# Nanobody variants against the catalytic chain of ferredoxin-thioredoxin reductase

The target was the catalytic chain of ferredoxin-thioredoxin reductase from Viridiplantae.

Target sequence: MRKFSEQYARKSGTYFCVDKGVTSVVIKGLADHKDSLGAPLCPCRHYDDKSAEAGQGFWNCPCVPMRERKECHCMLFLTPENDFAGRDQTITLDEIRETTANM

Starting nanobody, numbered sequentially along the chain: QLQLQESGPGLVKPSETLSLTCTVSGGILGGPLIYLGWIRQPPGKGLEWIGHIDHEGTTEYNPSLENRVTISVDTSKNQFSLKLSSVTAADTAVYYCARTLKLPGGDYDITYRGQGTLVTVSS

Co-folded model of the target and the binder:
């Protein structure tokens, strides 16, 4: 999910959060959903039935709100005008490990 | 890098209100994954959860304290605060502020804590 997120940030003209802890947690959540559900269902929402939502695809990353309106509820893909947008479209494995080491 | 720093009086008189502020640098306070909270450790005892506030302003407090606790956020100053009213000697503790990044579904929980500040309740 890390490389996908970097590529989509570039394609969509969006940036990762100033707080890379947010970016790291969301990327790991997407990866876990891809492994457990077979699809990168958005990890930042509550679902009554994750398997059903993953099958429908509306909230699979990049979700319909993000593709249509650049609206990311996880703060993973932020427009430059967003107060929380950083300057980076990249995140390294070491950065993810460092920000998630206390989990 | 993300840092949390507690500030406020180290000495509070009985029956008064304990008031602490947490200043966050290198990180954000708003957003759907973010919980802002306080914990404390009385001398010689374990950690006690005080409460937290989410990005929509919804609070949850430890039932043993809920009548005396208020947690609030000032996003313009990148700060959040604790007020604990009607304090007694039992409220003497090291107080920590914390920011938790939490995914719905419970798989990931990353808590960043401050270094802590001792608050003594004494005449």
């Amino acid at each position: 999910m890390r490389k996908f997120s970097e590529q989509y940030a570039r394609k969509s003209g969006t940036y990762f959060c100033v707080d890379k802890g947010v970016t790291s947690v969301v990327i790991k959540g997407l990866a876990d959903h891809k492994d457990s559900l077979g699809a990168p269902l958005c990890p930042c929402r509550h679902y009554d039935d994750k398997s059903a939502e993953a099958g429908q695809g509306f909230w699979n990353c990049p979700c319909v709100p993000m593709r249509e309106r650049k609206e990311c509820h996880c703060m993973l893909f932020l427009t430059p005008e967003n107060d929380f947008a950083g300057r980076d479209q990249t995140i390294t494995l070491d950065e993810i490990r460092e920000t998630t080491a206390n989990m | 890098q993300l840092q949390l720093q507690e500030s406020g009086p180290g000495l509070v008189k009985p029956s008064e209100t304990l008031s602490l502020t947490c200043t966050v640098s290198g990180g954000i306070l708003g957003g759907p994954l973010i919980y802002l909270g306080w914990i404390r450790q009385p001398p010689g005892k374990g950690l006690e959860w005080i409460g937290h506030i989410d990005h929509e302003g919804t609070t949850e407090y430890n039932p043993s304290l809920e009548n005396r606790v208020t947690i609030s956020v000032d996003t313009s100053k990148n700060q959040f605060s604790l007020k604990l009213s009607s304090v007694t000697a039992a409220d003497t503790a090291v107080y920590y502020c914390a920011r938790t990044l939490k995914l719905p579904g419970g798989d990931y929980d990353i808590t960043y804590r401050g270094q802590g500040t001792l608050v003594t309740v004494s005449s």

All structures and binding outcomes below were computed predictions, and none was measured experimentally.

## The CDR1 and CDR3 loops

The first mutant combined G27P in CDR1 with L103N in CDR3 and was inferior by the score to the starting nanobody, which remained the template for further mutation. Neither molecule could be placed reliably on the target, so contacts could not explain the difference.

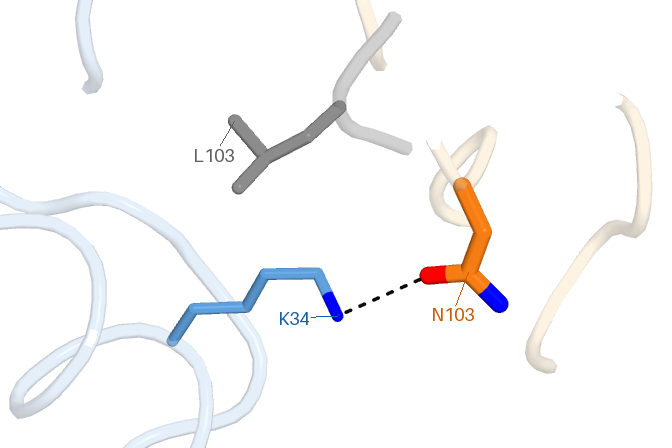
L103N near target K34, with the earlier binder overlaid on the new pose, the old side chain in gray, the new one in orange and the target residue in blue. Dashes in these pictures mark polar contacts in a single prediction; only those that persist from model to model count as bonds in the text.

I110F, in CDR3, was superior by the score and was carried forward. The previously uncertain complex now had a defined arrangement, with binder F110 resting against target V25, K28 and M103. The aromatic ring probably covered these hydrophobic side chains and the aliphatic stem of the lysine more fully than isoleucine could.

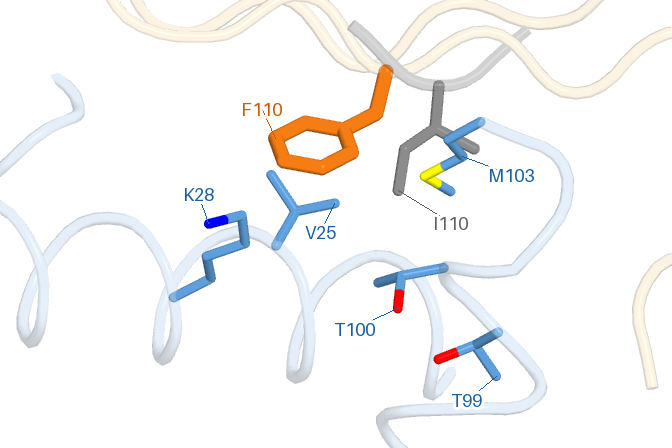
I110F with target V25, K28, T99, T100 and M103.

Adding L33F in CDR1 and Y108W in CDR3 gave a superior score, and both mutations entered the template. Binder L33 had lain against target C44 and C74, whereas F33 met V22 and C74. Binder W108 kept the tyrosine's contacts with target G29 and D32, reached H33 and P43, and hydrogen-bonded to D32. Binder F110 also gained target T100, while binder D107 lost a salt bridge to target K50. The larger rings may have buried more surface, but their contributions were not separated.

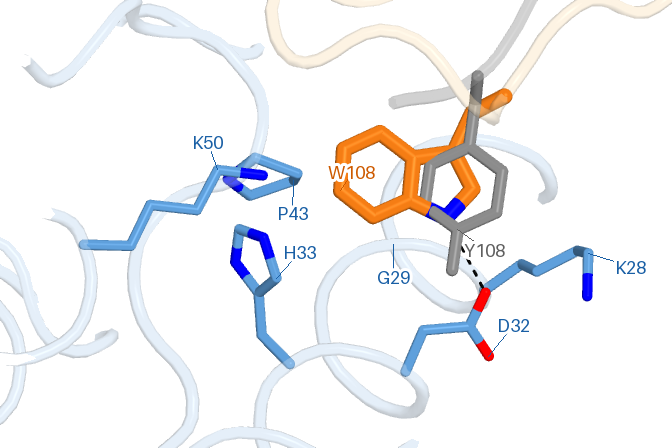
Y108W with target K28, G29, D32, H33, P43 and K50.

The CDR1 mutant G27A was far inferior by the score. Binder G27 had only grazed target D19, yet with alanine there the nanobody no longer had a reliable placement. So slight a contact did not explain the loss; the loop may have needed a backbone conformation accessible mainly to glycine.

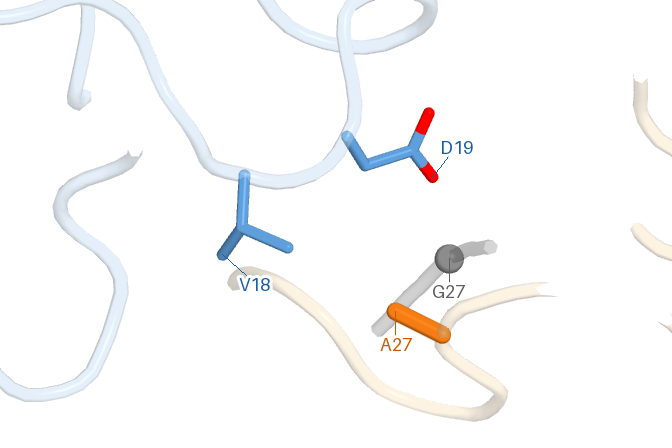
G27A beside target V18 and D19.

F110Q together with T111M scored as inferior to the template. Binder Q110 kept target V25 and M103 and hydrogen-bonded to the T99 backbone, but gave up K28 and T100. Binder position 111 stayed peripheral. Elsewhere, the binder G105 backbone gained hydrogen bonds to target H33, P43 and K50, while binder W108 left target G29, D32 and H33. The new polar contacts apparently did not make up for the lost packing.

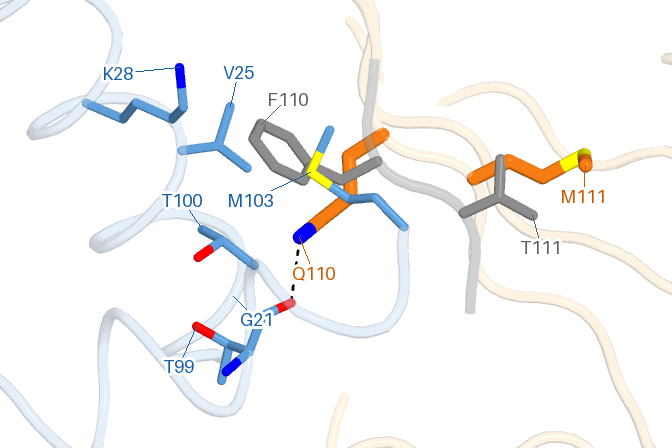
F110Q and T111M with target G21, V25, K28, T99, T100 and M103.

T111M alone was about level with the template by the score and was not retained. Threonine and methionine both merely brushed target N102 and M103, and new backbone hydrogen bonds from binder G105 to target P43 and K50 brought no evident benefit. This pointed to F110Q as the likely liability in the preceding mutant.

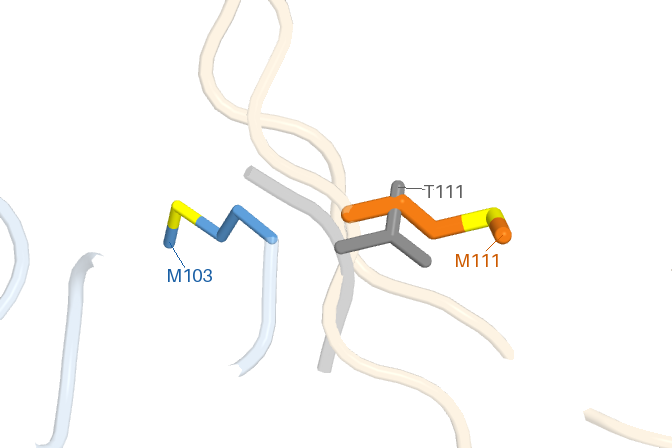
T111M beside target M103.

The pairing of F33L with L103R was far inferior by the score. In the template, binder F33 had contacted target V22 and C74, and binder L103 had contacted target V25 and P43; the mutant gave no dependable arrangement. Removing a ring and placing a charge against a nonpolar patch could each have contributed.

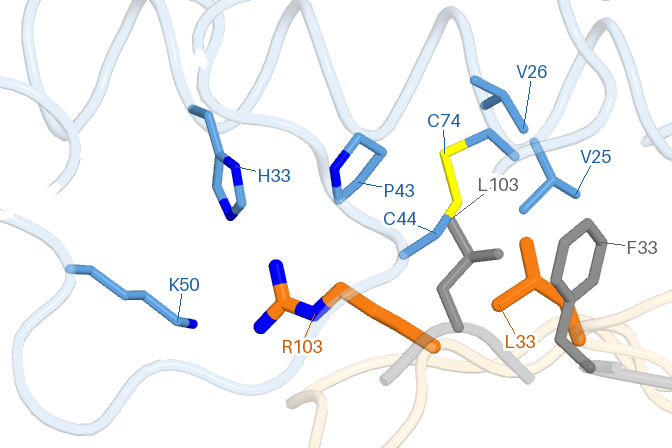
L103R and F33L with target V25, V26, H33, P43, C44, K50 and C74.

## The middle of CDR3

G106L proved superior by the score and joined the template. Binder G106 had made no persistent contact, whereas leucine lay against target G29, H33 and P43. Binder L103 gained target V26, and the binder G105 backbone formed hydrogen bonds with target H33 and P43. Binder W108 ceased to pack against target G29, D32 and H33, so the leucine appeared to take over much of that site, perhaps seating the loop more closely.

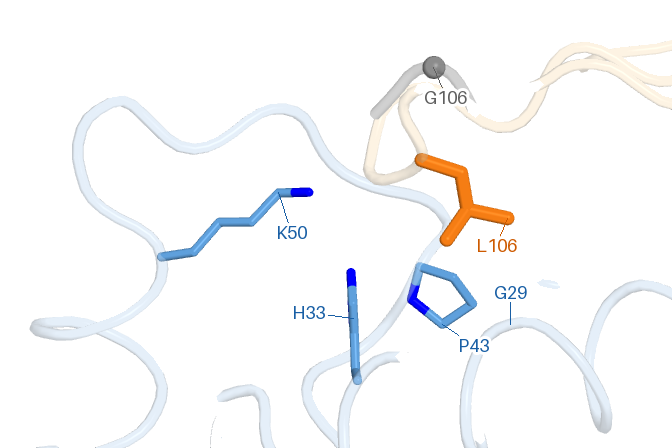
G106L with target G29, H33, P43 and K50.

With L101Q, the score was inferior to that of the template. Glutamine contacted target V22 and V25, just as leucine had, and binder I28 gained target C17 and V22. The partners of position 101 were therefore unchanged, and the likely cost was chemical: valine side chains offer no hydrogen bonds to a partly buried amide.

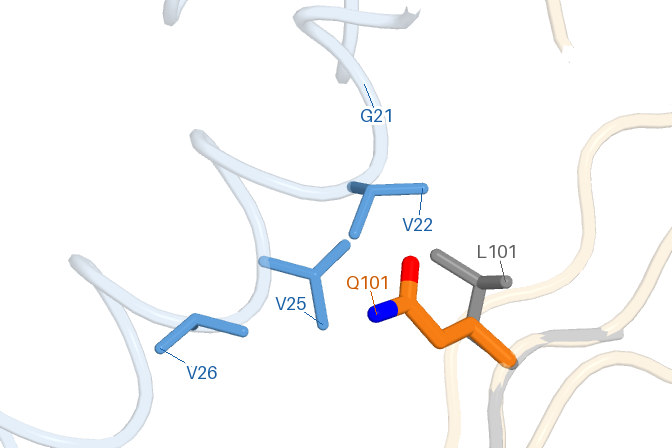
L101Q with target G21, V22, V25 and V26.

A mutant carrying G105Y and F110Q was far inferior by the score. The binder G105 backbone had hydrogen-bonded to target H33, P43, R45 and K50. Tyrosine lay against target R45, H46 and K50 but kept only the bond to K50, and binder L106 lost target H33. Binder Q110 retained target V25 and traded T100 for M103 and a bond to the T99 backbone. Disruption of the backbone network was a plausible cause, although F110Q was already suspect.

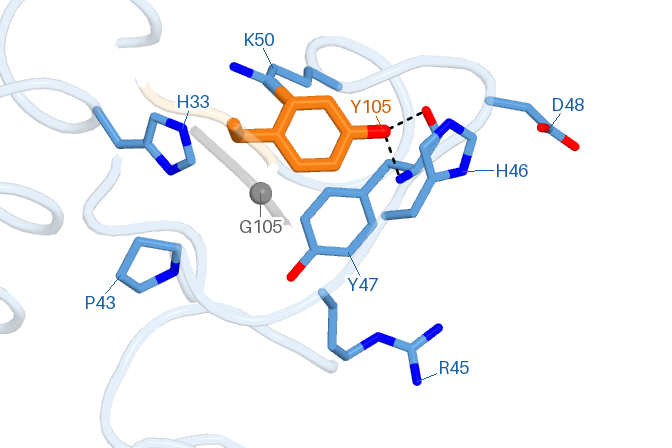
G105Y with target H33, P43, R45, H46, Y47, D48 and K50.

## CDR1 around position 33 and the second half of CDR3

The single mutation F33I was inferior by the score. Binder F33 had rested on target V22, C74 and M75, whereas isoleucine only skimmed V22 and V26. Binder W108 regained target G29, without rescuing the mutant. The shorter, β-branched side chain seemed unable to span the patch covered by the ring.

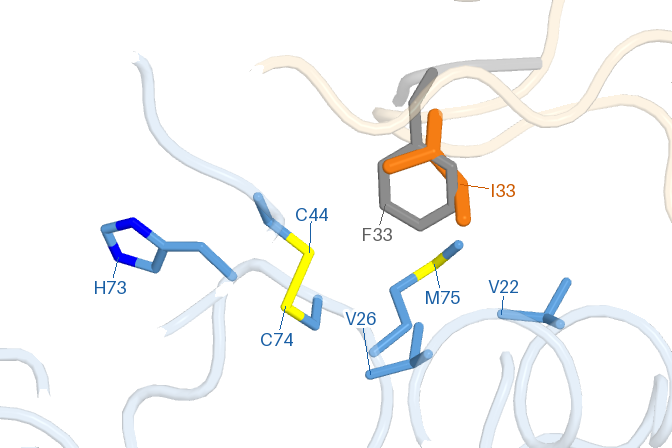
F33I with target V22, V26, C44, H73, C74 and M75.

The triple mutant P104G, W108N and Y112A was superior by the score and became the template. Binder P104 had packed against target C44, R45 and H46, while glycine touched these and P43 only lightly. Binder W108 had contacted target V25 and K28 and hydrogen-bonded to D32, but N108 had no lasting partner. Binder A112 grazed target N102, where tyrosine had made no steady contact, and binder F110 lost target T100. These changes, mostly losses, did not explain the gain. Relief of loop strain was possible, but no single mutation could be credited.

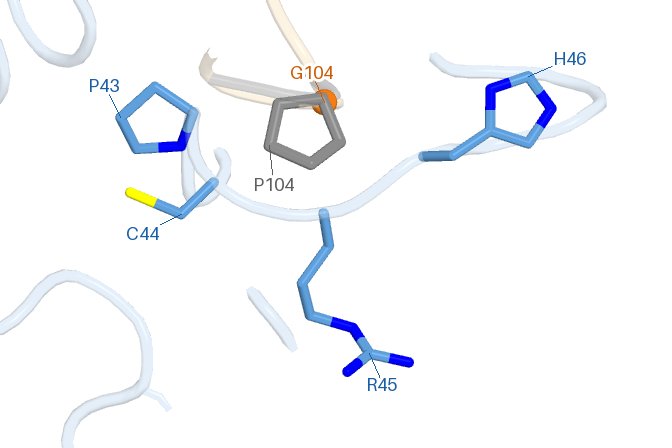
P104G with target P43, C44, R45 and H46.

F33W gave an inferior score. Tryptophan preserved the contacts with target V22, C44, C74 and M75 and added a hydrogen bond to the H73 backbone. However, binder P32 lost target M75, while binder I28 gained target V22 and M75. The larger ring may have forced an unfavorable rearrangement of CDR1.

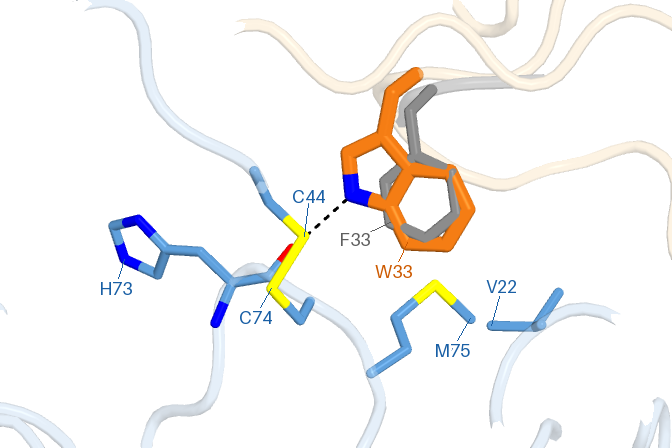
F33W with target V22, C44, H73, C74 and M75.

F33L with A112Y, which restored two starting residues, was far inferior by the score. Binder L33 kept target C44 and C74 but lost V22 and M75, and binder Y112 made fuller contact with target N102 than alanine had. Reduced coverage at position 33 was consistent with the isoleucine result, though a cost from the tyrosine could not be excluded.

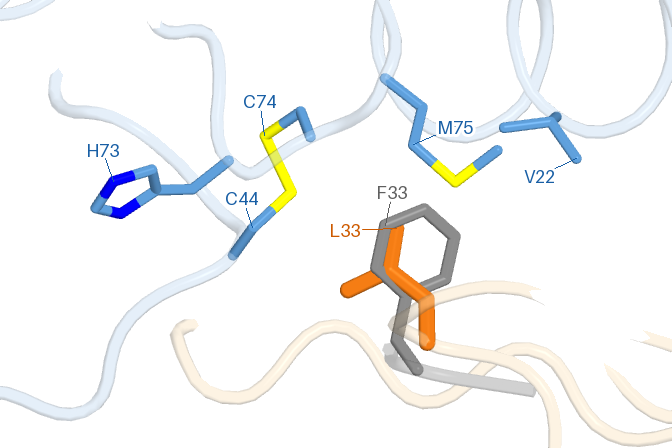
F33L with target V22, C44, H73, C74 and M75.

Combining P32F and T111S produced a far inferior score. Binder P32 had rested on target M75, whereas phenylalanine made only glancing contact with C44 and H73. Binder S111 stayed at the margin by target N102 and M103, and binder G104 gained a main-chain hydrogen bond with target C44. Since position 111 had tolerated methionine, loss of the proline's packing and rigidity was the likelier cause, although it was not isolated.

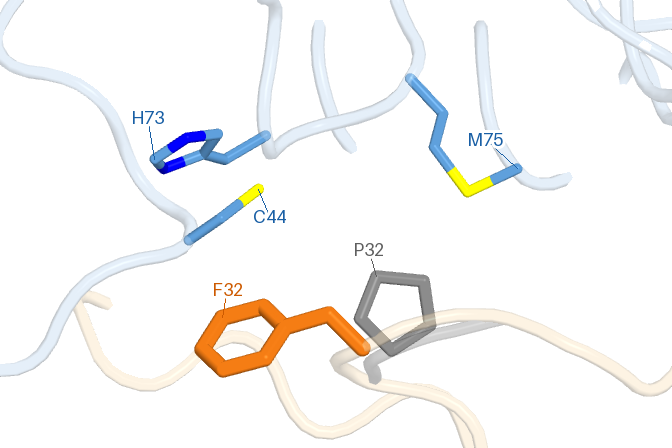
P32F with target C44, H73 and M75.

G30V, F33Y and F110I together were far inferior by the score. In the template, binder G30 had brushed target F84, binder F33 had covered target V22, C44, C74 and M75, and binder F110 had met target V25 and M103. The mutant could not be positioned with confidence. F110I undid an earlier gain, but the added bulk and hydroxyl group in CDR1 may also have mattered.

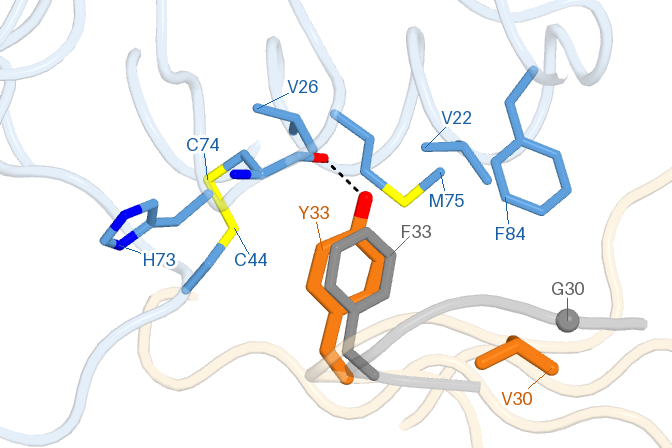
F33Y and G30V with target V22, V26, C44, H73, C74, M75 and F84.

## The tip and base of CDR3

L106D was far inferior to the template by the score. Aspartate held none of the leucine's contacts with target G29, H33 and P43. Binder G105 lost its hydrogen bonds to target H33 and P43, and binder L103 lost target C44. A new main-chain bond from binder G104 to target P43 and contact between binder F110 and target K28 did not compensate. The carboxylate, costly to bury, probably stayed in solvent and unsettled its neighbors.

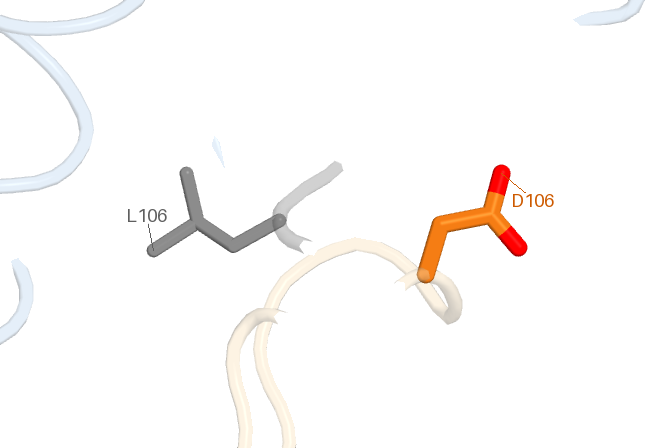
L106D, with the earlier binder overlaid on the new pose and no target residue near enough to draw.

The combination of I28W, R99K and F110R scored as far inferior, and the nanobody shifted on the target. Binder I28 had contacted target D19 and F84, with a backbone hydrogen bond to D19; tryptophan lay against target E71 and H73 instead. The salt bridge from binder R99 to target D19 gave way to lysine packing against target F84, and binder position 110 moved from target V25 and M103 to V18. Binder L103 also lost target P43, and binder G105 and L106 lost target H33. No one mutation could be blamed for so broad a change.

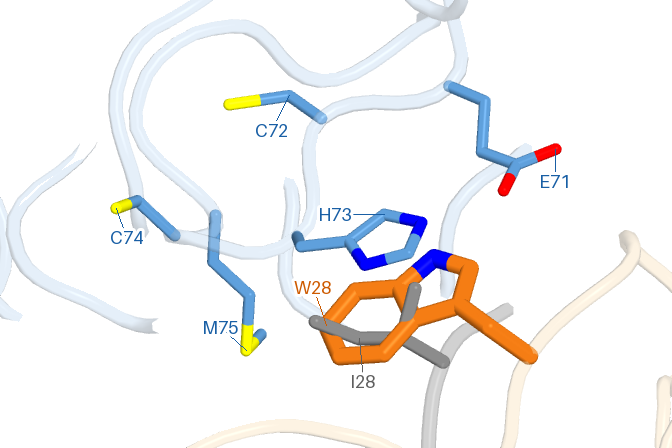
I28W with target E71, C72, H73, C74 and M75, with the earlier binder overlaid on the new pose.

G105S with T111D was far inferior by the score. Binder S105 kept the backbone hydrogen bonds to target P43, R45 and K50, added side-chain bonds to the P43 and R45 backbones and touched Y47, but lost the bond to H33. Binder G104 gained a main-chain bond to target P43, while binder L101 lost target V22. Binder D111 still only grazed target N102 and M103. The extra hydrogen bonds did not translate into a better score, and either crowding at position 105 or the new charge could have been responsible.

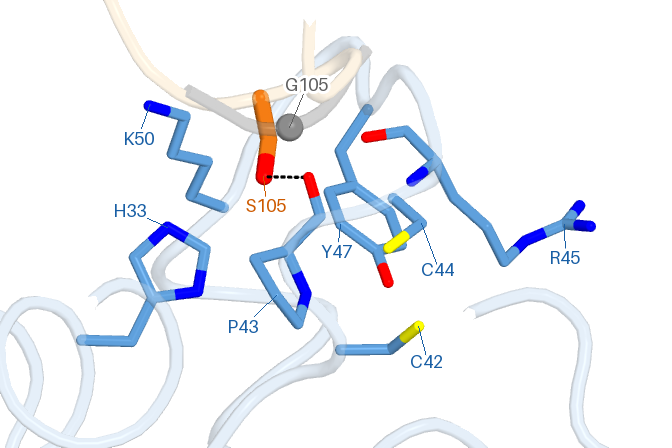
G105S with target H33, C42, P43, C44, R45, Y47 and K50.

## The interface as a whole

The best design of the series was the template carrying L33F, P104G, G106L, Y108N, I110F and Y112A relative to the start. It was far superior to the starting nanobody by the score, and its interface was predicted with confidence.

Final sequence: QLQLQESGPGLVKPSETLSLTCTVSGGILGGPFIYLGWIRQPPGKGLEWIGHIDHEGTTEYNPSLENRVTISVDTSKNQFSLKLSSVTAADTAVYYCARTLKLGGLDNDFTARGQGTLVTVSS

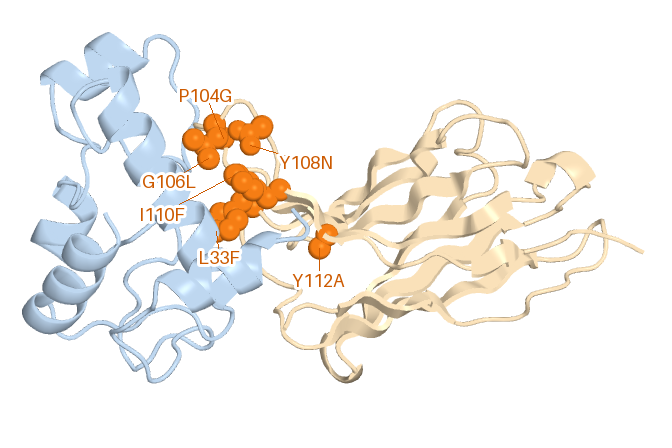
The final complex, with the target in pale blue, the binder in pale orange and side chains that differ from the start as orange spheres.

The predictions favored hydrophobic side chains of closely matched size. In CDR1, phenylalanine at binder position 33 covered target V22, C44, C74 and M75 and was preferred to both isoleucine and tryptophan, with binder P32 alongside on target M75. In CDR3, binder L101 met target V22 and V25, binder L103 met target V25, V26, P43 and C44, and binder L106 met target G29, H33 and P43. At binder position 110, phenylalanine was preferred to isoleucine and lay against target V25 and M103.

Polar anchors accompanied this packing in the favored model. Target D19 formed a salt bridge with binder R99 and a hydrogen bond with the backbone of binder I28, which also rested on target F84. The backbone of binder G105 bonded to target H33, P43, R45 and K50. Binder positions 108, 111 and 112 made little direct contact, and the best design needed no aromatic ring at any of them.

The predictions disfavored an amide at binder position 101, an acid at 106 and even a methyl group at 27. Less certainly, because the mutations came in combinations, they also disfavored polar or charged residues at 103 and 110 and the replacement of binder P32 or G105. Overall, predicted binding was best served by preserving nonpolar packing and the likely loop-shaping residues G27, P32 and G105, rather than exchanging them for extra hydrogen bonds.